User: The target is an ACT domain-containing protein from a Bacteroidales bacterium.

Target sequence: MLHQISIFIENKPGTLHETLGIIKQENLQIVASSISDTAEYGIYRVITQDPQAAYEALKKHSLTMIMSEVLAISLVNVVGTAADTISLFTQEGLNIEYLYSFMWHQNGILIMRTNDQDKAMEIVRKHQLHCLESADLKF

Starting minibinder sequence: GLRFAYGNVSVLLFADDDAYLDLFSFDADTGVLTYDGEVFFDFAEDDADDFVDYIRDNYDARIDVYTDDDGEVVIVARIFFDN

Modelled complex:
Amino acid sequence: MLHQISIFIENKPGTLHETLGIIKQENLQIVASSISDTAEYGIYRVITQDPQAAYEALKKHSLTMIMSEVLAISLVNVVGTAADTISLFTQEGLNIEYLYSFMWHQNGILIMRTNDQDKAMEIVRKHQLHCLESADLKF
Amino acid sequence: GLRFAYGNVSVLLFADDDAYLDLFSFDADTGVLTYDGEVFFDFAEDDADDFVDYIRDNYDARIDVYTDDDGEVVIVARIFFDN
């Protein structure tokens, strides 16, 4: 699995820009990111090569954030669509809390957080899916 | 909103009117949250679950809770003070 940083951002003009400015100030390189919104706040989710170092650097700026383990499933050599891959988890009764995708070295990568990450890893092994580790995120 | 942290708990607090929000004050040294000069919650004495329960029991509110695998907690709460 990878470690993802989730940054909690008020839904006000300029707050995302301010957060991106902090990321630039700390010279952090973002492999992938996603944003989700509610009425009052949003969650900016980021993947970096060194998530612990990024977390410690960002913590100095009084950002509200958590770090979570996420599945990073490579879609290389997967039979069927991304929807077919996702259904392997939902058919086993997992709730997908969120998902997003990105391209890494011309490969589609699916990021997934579920309500039972240990069971999600069992499904990965059962279907011989390829999951990325931090060492796989080389520039 | 009002943003504060104590120990493993971070809070993002909203109200339906900024006038109510302005009555809150957090002391990072003691972990005490006050409302209008009175103790609202003591994070040094009670935990994140107790904070969520206190708000749900005493106010009309929307509360979202996020936890990581290391036990860090983010609470986002909007309290509705007006009918």

Reply: Every structure and binding effect described here is computed, not measured.

User: In the first trial, binder Asp64 and Tyr66 both hydrogen-bond to target Tyr41, Tyr66 also touches target Phe8 and Ile43, and binder Asp68 lies against target Ile66 and Met67. Do the replacements p.Asp64Trp, p.Tyr66Leu and p.Asp68Lys reduce binding?

Reply: Yes, predicted binding falls sharply, with no reliable pose. Losing the hydrogen bonds and the ring at 66 may contribute. The starting design remains the reference.

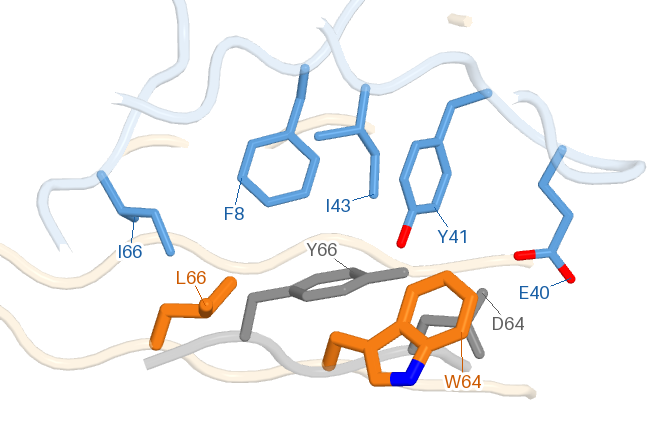
Binder p.Tyr66Leu and p.Asp64Trp near target Phe8, Tyr41 and Ile43, with old side chains gray, new ones orange and target residues blue. These views use one predicted model apiece and draw its polar contacts as dashes; a bond that most other predictions lack is treated as absent in the text.

User: Binder Asp69 pairs with target Arg113 but sits near target Glu69. Binder Val76 touches target Tyr41, and binder Arg78 forms a salt bridge with target Glu40. With p.Asp69Arg, p.Val76Glu and p.Arg78Ile, would binding get stronger?

Reply: No, it is predicted to weaken greatly, leaving the placement uncertain. Both salt bridges are forfeited, and a charge beside an aromatic ring may be costly.

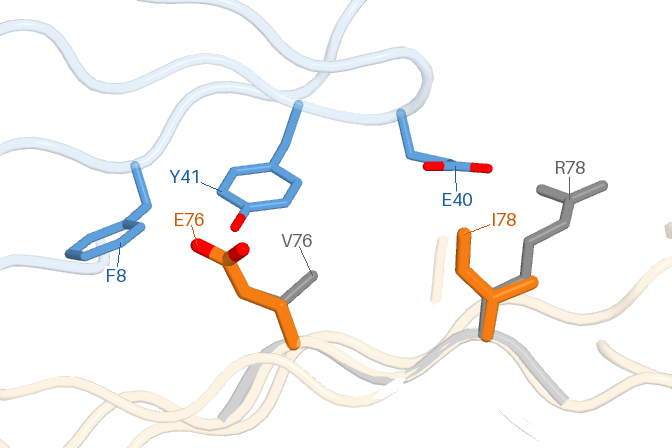
Binder p.Val76Glu and p.Arg78Ile, overlaid on the earlier pose, near target Phe8, Glu40 and Tyr41.

User: Target Glu10 hydrogen-bonds to the backbone of binder Gly1 and touches binder Leu12. Do p.Gly1His and p.Leu12Lys improve complementarity?

Reply: No, modelled binding is far worse, without a dependable pose. Lysine could in principle pair with glutamate, so these contacts don't explain the loss.

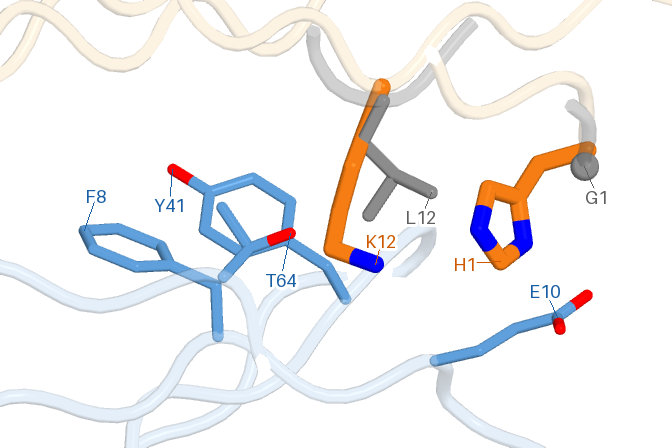
Binder p.Leu12Lys and p.Gly1His near target Phe8, Glu10 and Thr64.

User: Binder Asp42 has no stable target contact, while Val76 rests on target Tyr41. Do p.Asp42Asn and p.Val76Ile reduce binding?

Reply: No, predicted binding holds. Asn42 stays uninvolved, and the longer Ile76 reaches target Phe8 as well as Tyr41, apparently a tolerable fit. The reference is unchanged.

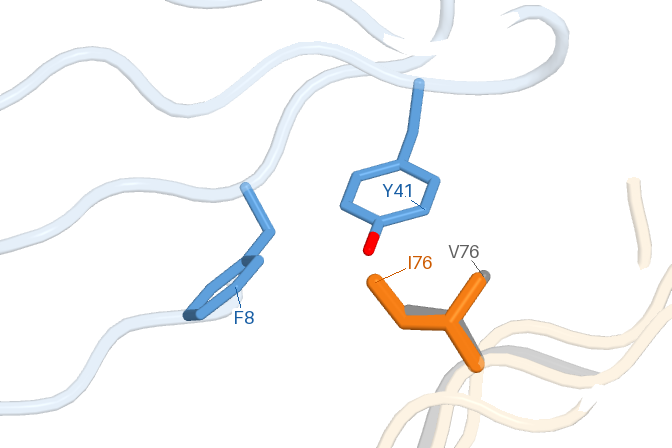
Binder p.Val76Ile beside target Phe8 and Tyr41.

User: Binder Gly1 bonds to target Glu10, and binder Asp68 meets target Ile66 and Met67. If the binder carried p.Gly1Arg and p.Asp68Tyr, would binding strengthen?

Reply: No, it is expected to weaken drastically, and no convincing pose emerges. Either larger side chain might crowd its site.

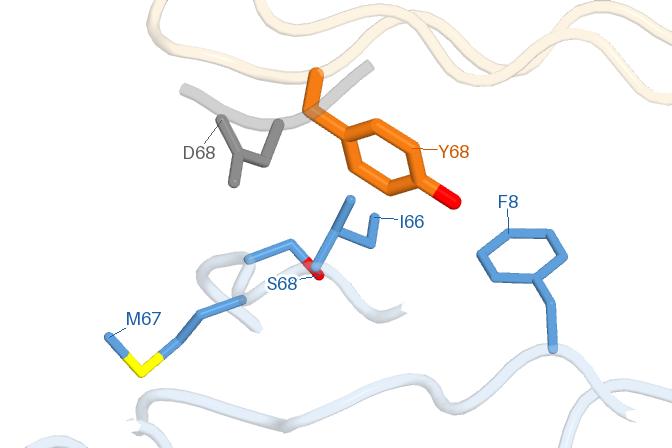
Binder p.Asp68Tyr near target Ile66, Met67 and Ser68.

User: Binder Tyr66 sits among target Phe8, Tyr41 and Ile43, binder Val74 touches target Phe8 and Thr64, and binder Arg78 pairs with target Glu40. Do p.Tyr66Phe, p.Val74Ala and p.Arg78Met improve complementarity?

Reply: Yes, predicted binding improves, and this becomes the reference. The pose shifts: Phe66 keeps the same neighbours without the hydrogen bond to Tyr41, Ala74 meets target Ile66, and Met78 has no lasting contact. A plain ring and a smaller neighbour may settle better on this hydrophobic patch, though no single replacement can be credited.

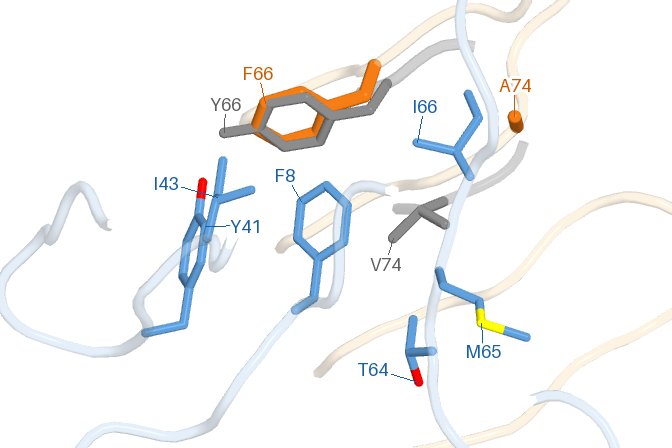
Binder p.Tyr66Phe and p.Val74Ala among target Phe8, Tyr41, Ile43, Thr64 and Ile66.

User: Neither Glu72 nor Met78 of the binder consistently touches the target. Do p.Glu72Asn and p.Met78Arg reduce binding?

Reply: No, they increase predicted binding, giving a new reference. Asn72 rests against target Tyr55 and hydrogen-bonds to it, and the restored Arg78 pairs with target Glu40. The pose shifts again, and binder Arg3 gains a salt bridge to target Glu18, while binder Phe14 leaves target Glu40 and Tyr41. The added polar links probably help.

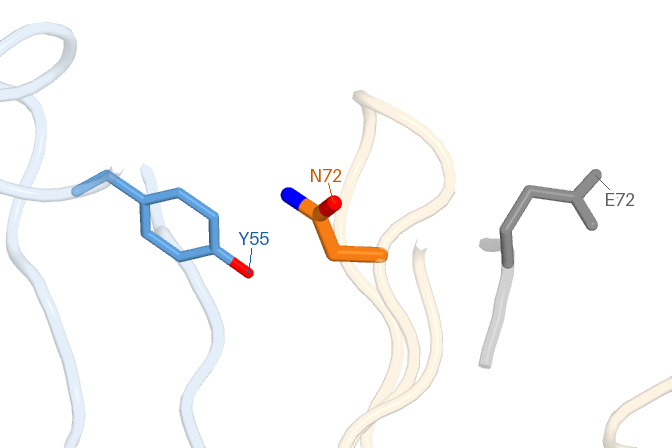
Binder p.Glu72Asn beside target Tyr55, with the old binder overlaid on the new pose.

User: Binder Leu12 now touches target Ile9 and Thr64, with a backbone hydrogen bond to the latter. Binder Asp68 lies against target Ile66 and bonds to target Met67's backbone. Would p.Leu12Ile and p.Asp68Tyr strengthen binding?

Reply: No, predicted binding collapses, with no trustworthy pose. Tyr68 is common to this loss and an earlier one, suggesting a need for aspartate's compact hydrogen-bonding group, though Ile12 may contribute.

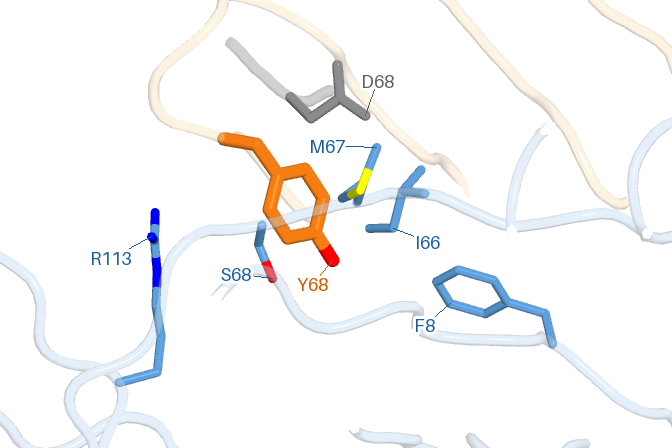
Binder p.Asp68Tyr near target Ile66, Met67 and Arg113.

User: Binder Gly1, Asp64 and Arg78 make polar links to target Glu10, Tyr41 and Glu40, respectively. Do p.Gly1His, p.Asp64Ser and p.Arg78Gly improve complementarity?

Reply: No, computed binding worsens greatly, and the pose is unresolved. Serine may be too short to reach Tyr41, while glycine cannot form the salt bridge and may loosen the strand.

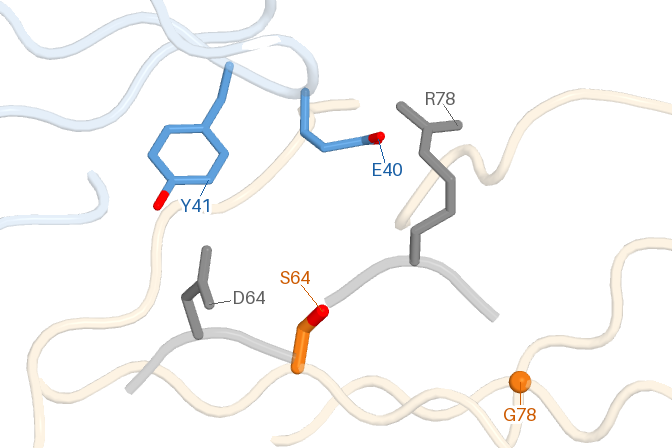
Binder p.Asp64Ser and p.Arg78Gly, overlaid on the earlier pose, near target Glu40 and Tyr41.

User: Binder Val11 makes a backbone hydrogen bond to target Thr64, binder Phe14 touches target Glu10, and binder Val73 grazes target Ile66. Do p.Val11Ile, p.Phe14Met and p.Val73Ala reduce binding?

Reply: No, predicted binding holds, and the reference stays. Those contacts persist, Ala73 also brushes target Met65, and binder Asp18 pairs with target Lys12. Backbone bonds and glancing contacts probably depend little on the side chain.

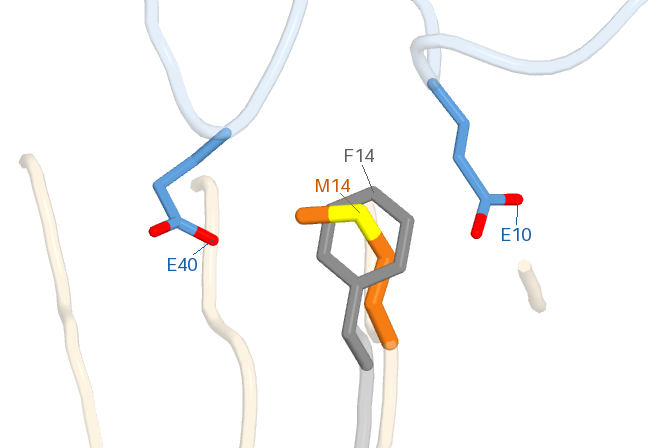
Binder p.Phe14Met near target Glu10 and Glu40.

User: Binder Phe66 touches target Phe8, Tyr41 and Ile66, while binder Asn72 and Arg78 engage target Tyr55 and Glu40. With p.Phe66Ala, p.Asn72Tyr and p.Arg78Leu, would binding get stronger?

Reply: No, it is predicted to be much weaker. In a shifted pose, Ala66 reaches only Phe8, Tyr72 finds no stable partner, and Leu78 just skims Tyr41. Binder Arg3 also loses target Glu18. Removing the ring along with these polar links likely leaves too little grip.

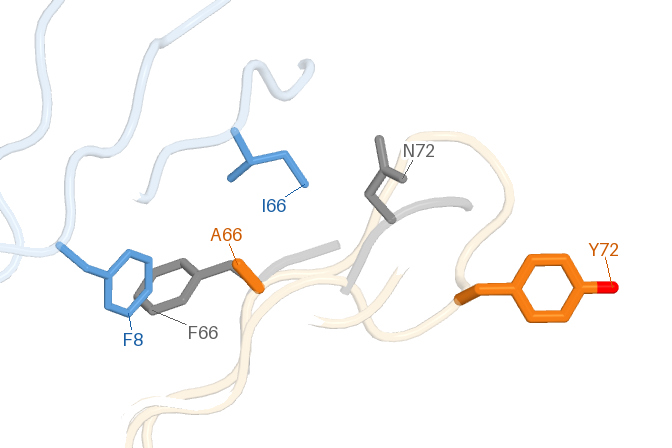
Binder p.Phe66Ala and p.Asn72Tyr, with the old binder overlaid on the new pose and target Phe8 and Ile66 shown.

User: Binder Ser10 touches target Thr64 and bonds to target Met65's backbone, binder Arg62 pairs with target Glu40, and binder Phe66 occupies the hydrophobic patch. Do p.Ser10Thr, p.Arg62Tyr and p.Phe66Tyr improve complementarity?

Reply: No, modelled binding worsens. Thr10 adds contact with target Leu63, and Tyr66 hydrogen-bonds to target Tyr41. However, Tyr62 touches Glu40 without a salt bridge, and binder Asn72 loses its bond to target Tyr55. These losses may outweigh the gains.

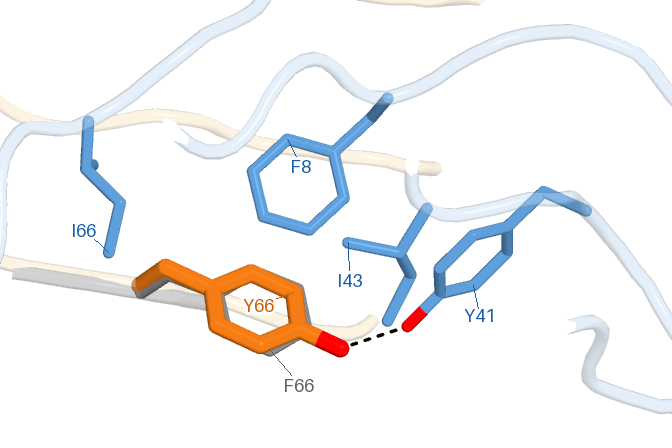
Binder p.Phe66Tyr among target Phe8, Tyr41, Ile43 and Ile66.

User: Binder Thr67 and Val73 only graze target Ile66. Do p.Thr67Arg and p.Val73Ile reduce binding?

Reply: No, predicted binding holds, and neither is adopted. Both new residues remain marginal to the interface, which probably explains their tolerance.

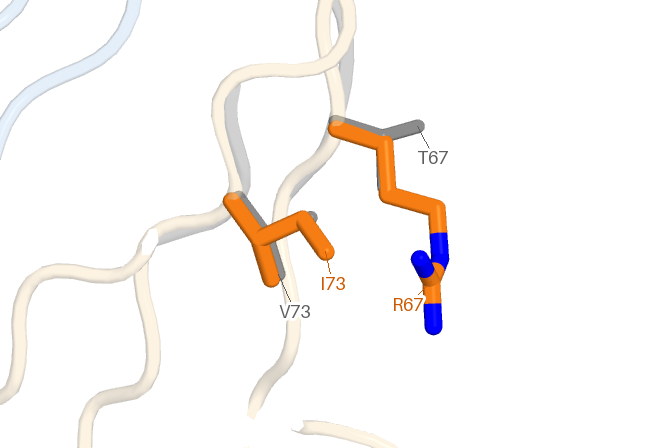
Binder p.Thr67Arg and p.Val73Ile, with no target residue near enough to draw.

User: Binder Asp68 bonds to target Met67's backbone, and binder Asp70 brushes target Gln52. Would p.Asp68Met and p.Asp70Glu strengthen binding?

Reply: No, it is expected to weaken severely, with no credible pose. The change at 70 is mild, so suspicion again falls on 68, where methionine is a poor substitute for aspartate's hydrogen bonding.

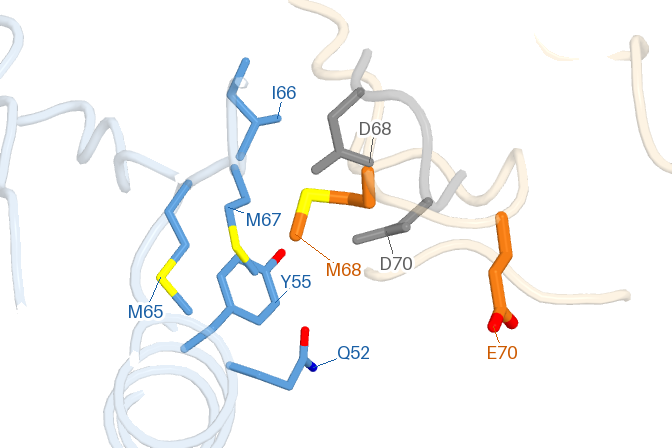
Binder p.Asp68Met and p.Asp70Glu, overlaid on the earlier pose, near target Gln52, Ile66 and Met67.

User: Binder Phe4 and Val73 lightly touch target Ser62 and Ile66, respectively, while binder Phe66 contacts target Phe8, Tyr41 and Ile66. Do p.Phe4Trp, p.Phe66Asp and p.Val73Gln improve complementarity?

Reply: No, predicted binding is far worse. Trp4 has no stable contact, and Gln73 stays peripheral. Asp66 keeps Phe8, hydrogen-bonds to target Ser6 and pairs with target Arg45, but these links seemingly cannot replace a ring's packing.

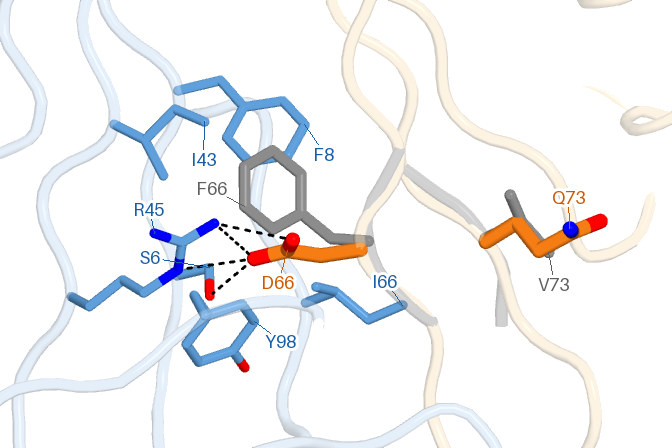
Binder p.Phe66Asp and p.Val73Gln near target Ser6, Phe8, Arg45 and Ile66, with the old binder overlaid on the new pose.

User: Binder Ala5 touches target Ser62, binder Gly7 makes a backbone hydrogen bond to target Lys59, and binder Phe14 meets target Glu10. Do p.Ala5Met, p.Gly7Ala and p.Phe14Val reduce binding?

Reply: No, computed binding holds, and the reference stands. Met5 adds contact with Lys59, Ala7 loses the bond, Val14 keeps Glu10, and binder Asp18 pairs with target Lys12. The small gains and losses may cancel.

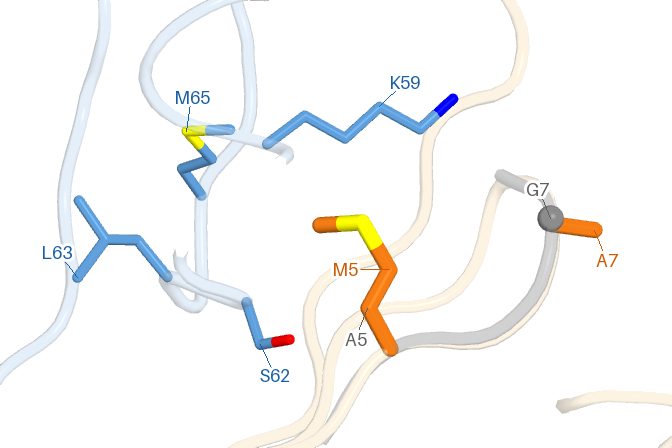
Binder p.Ala5Met and p.Gly7Ala near target Lys59, Ser62 and Leu63.

User: Which design is best overall?

Reply: The seventh trial's design, carrying p.Tyr66Phe, p.Glu72Asn and p.Val74Ala, with Arg78 restored. It is predicted to bind far better than the start, with a confidently modelled interface.

Final sequence: GLRFAYGNVSVLLFADDDAYLDLFSFDADTGVLTYDGEVFFDFAEDDADDFVDYIRDNYDARIDVFTDDDGNVAIVARIFFDN

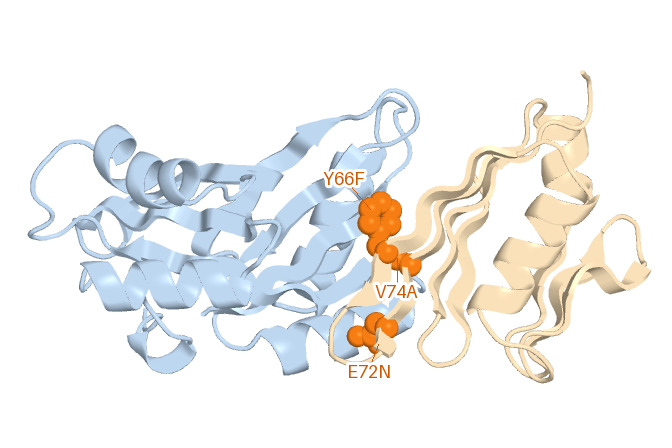
The final complex, with the target pale blue, the binder pale orange and side chains differing from the start as orange spheres.

User: What does this target want from a binder?

Reply: The predictions favor a hydrophobic centre on target Phe8, Tyr41 and Ile66, made from binder Phe66, a small Ala74, and valine or isoleucine at 76. Binder residues 10 to 12 hydrogen-bond along target Thr64 and Met65. Around these, short polar side chains suit binder positions 64, 68 and 72: aspartates for target Tyr41 and Met67's backbone, and asparagine for target Tyr55. Binder Arg62 and Arg78 meet target Glu40, and binder Arg3 meets target Glu18.

Binder positions 14, 67 and 73 look permissive. The predictions argue against a tiny or charged residue at 66, and against replacing Gly1, Leu12, Asp64 or especially Asp68. Each was changed only alongside others, so its individual importance remains an inference.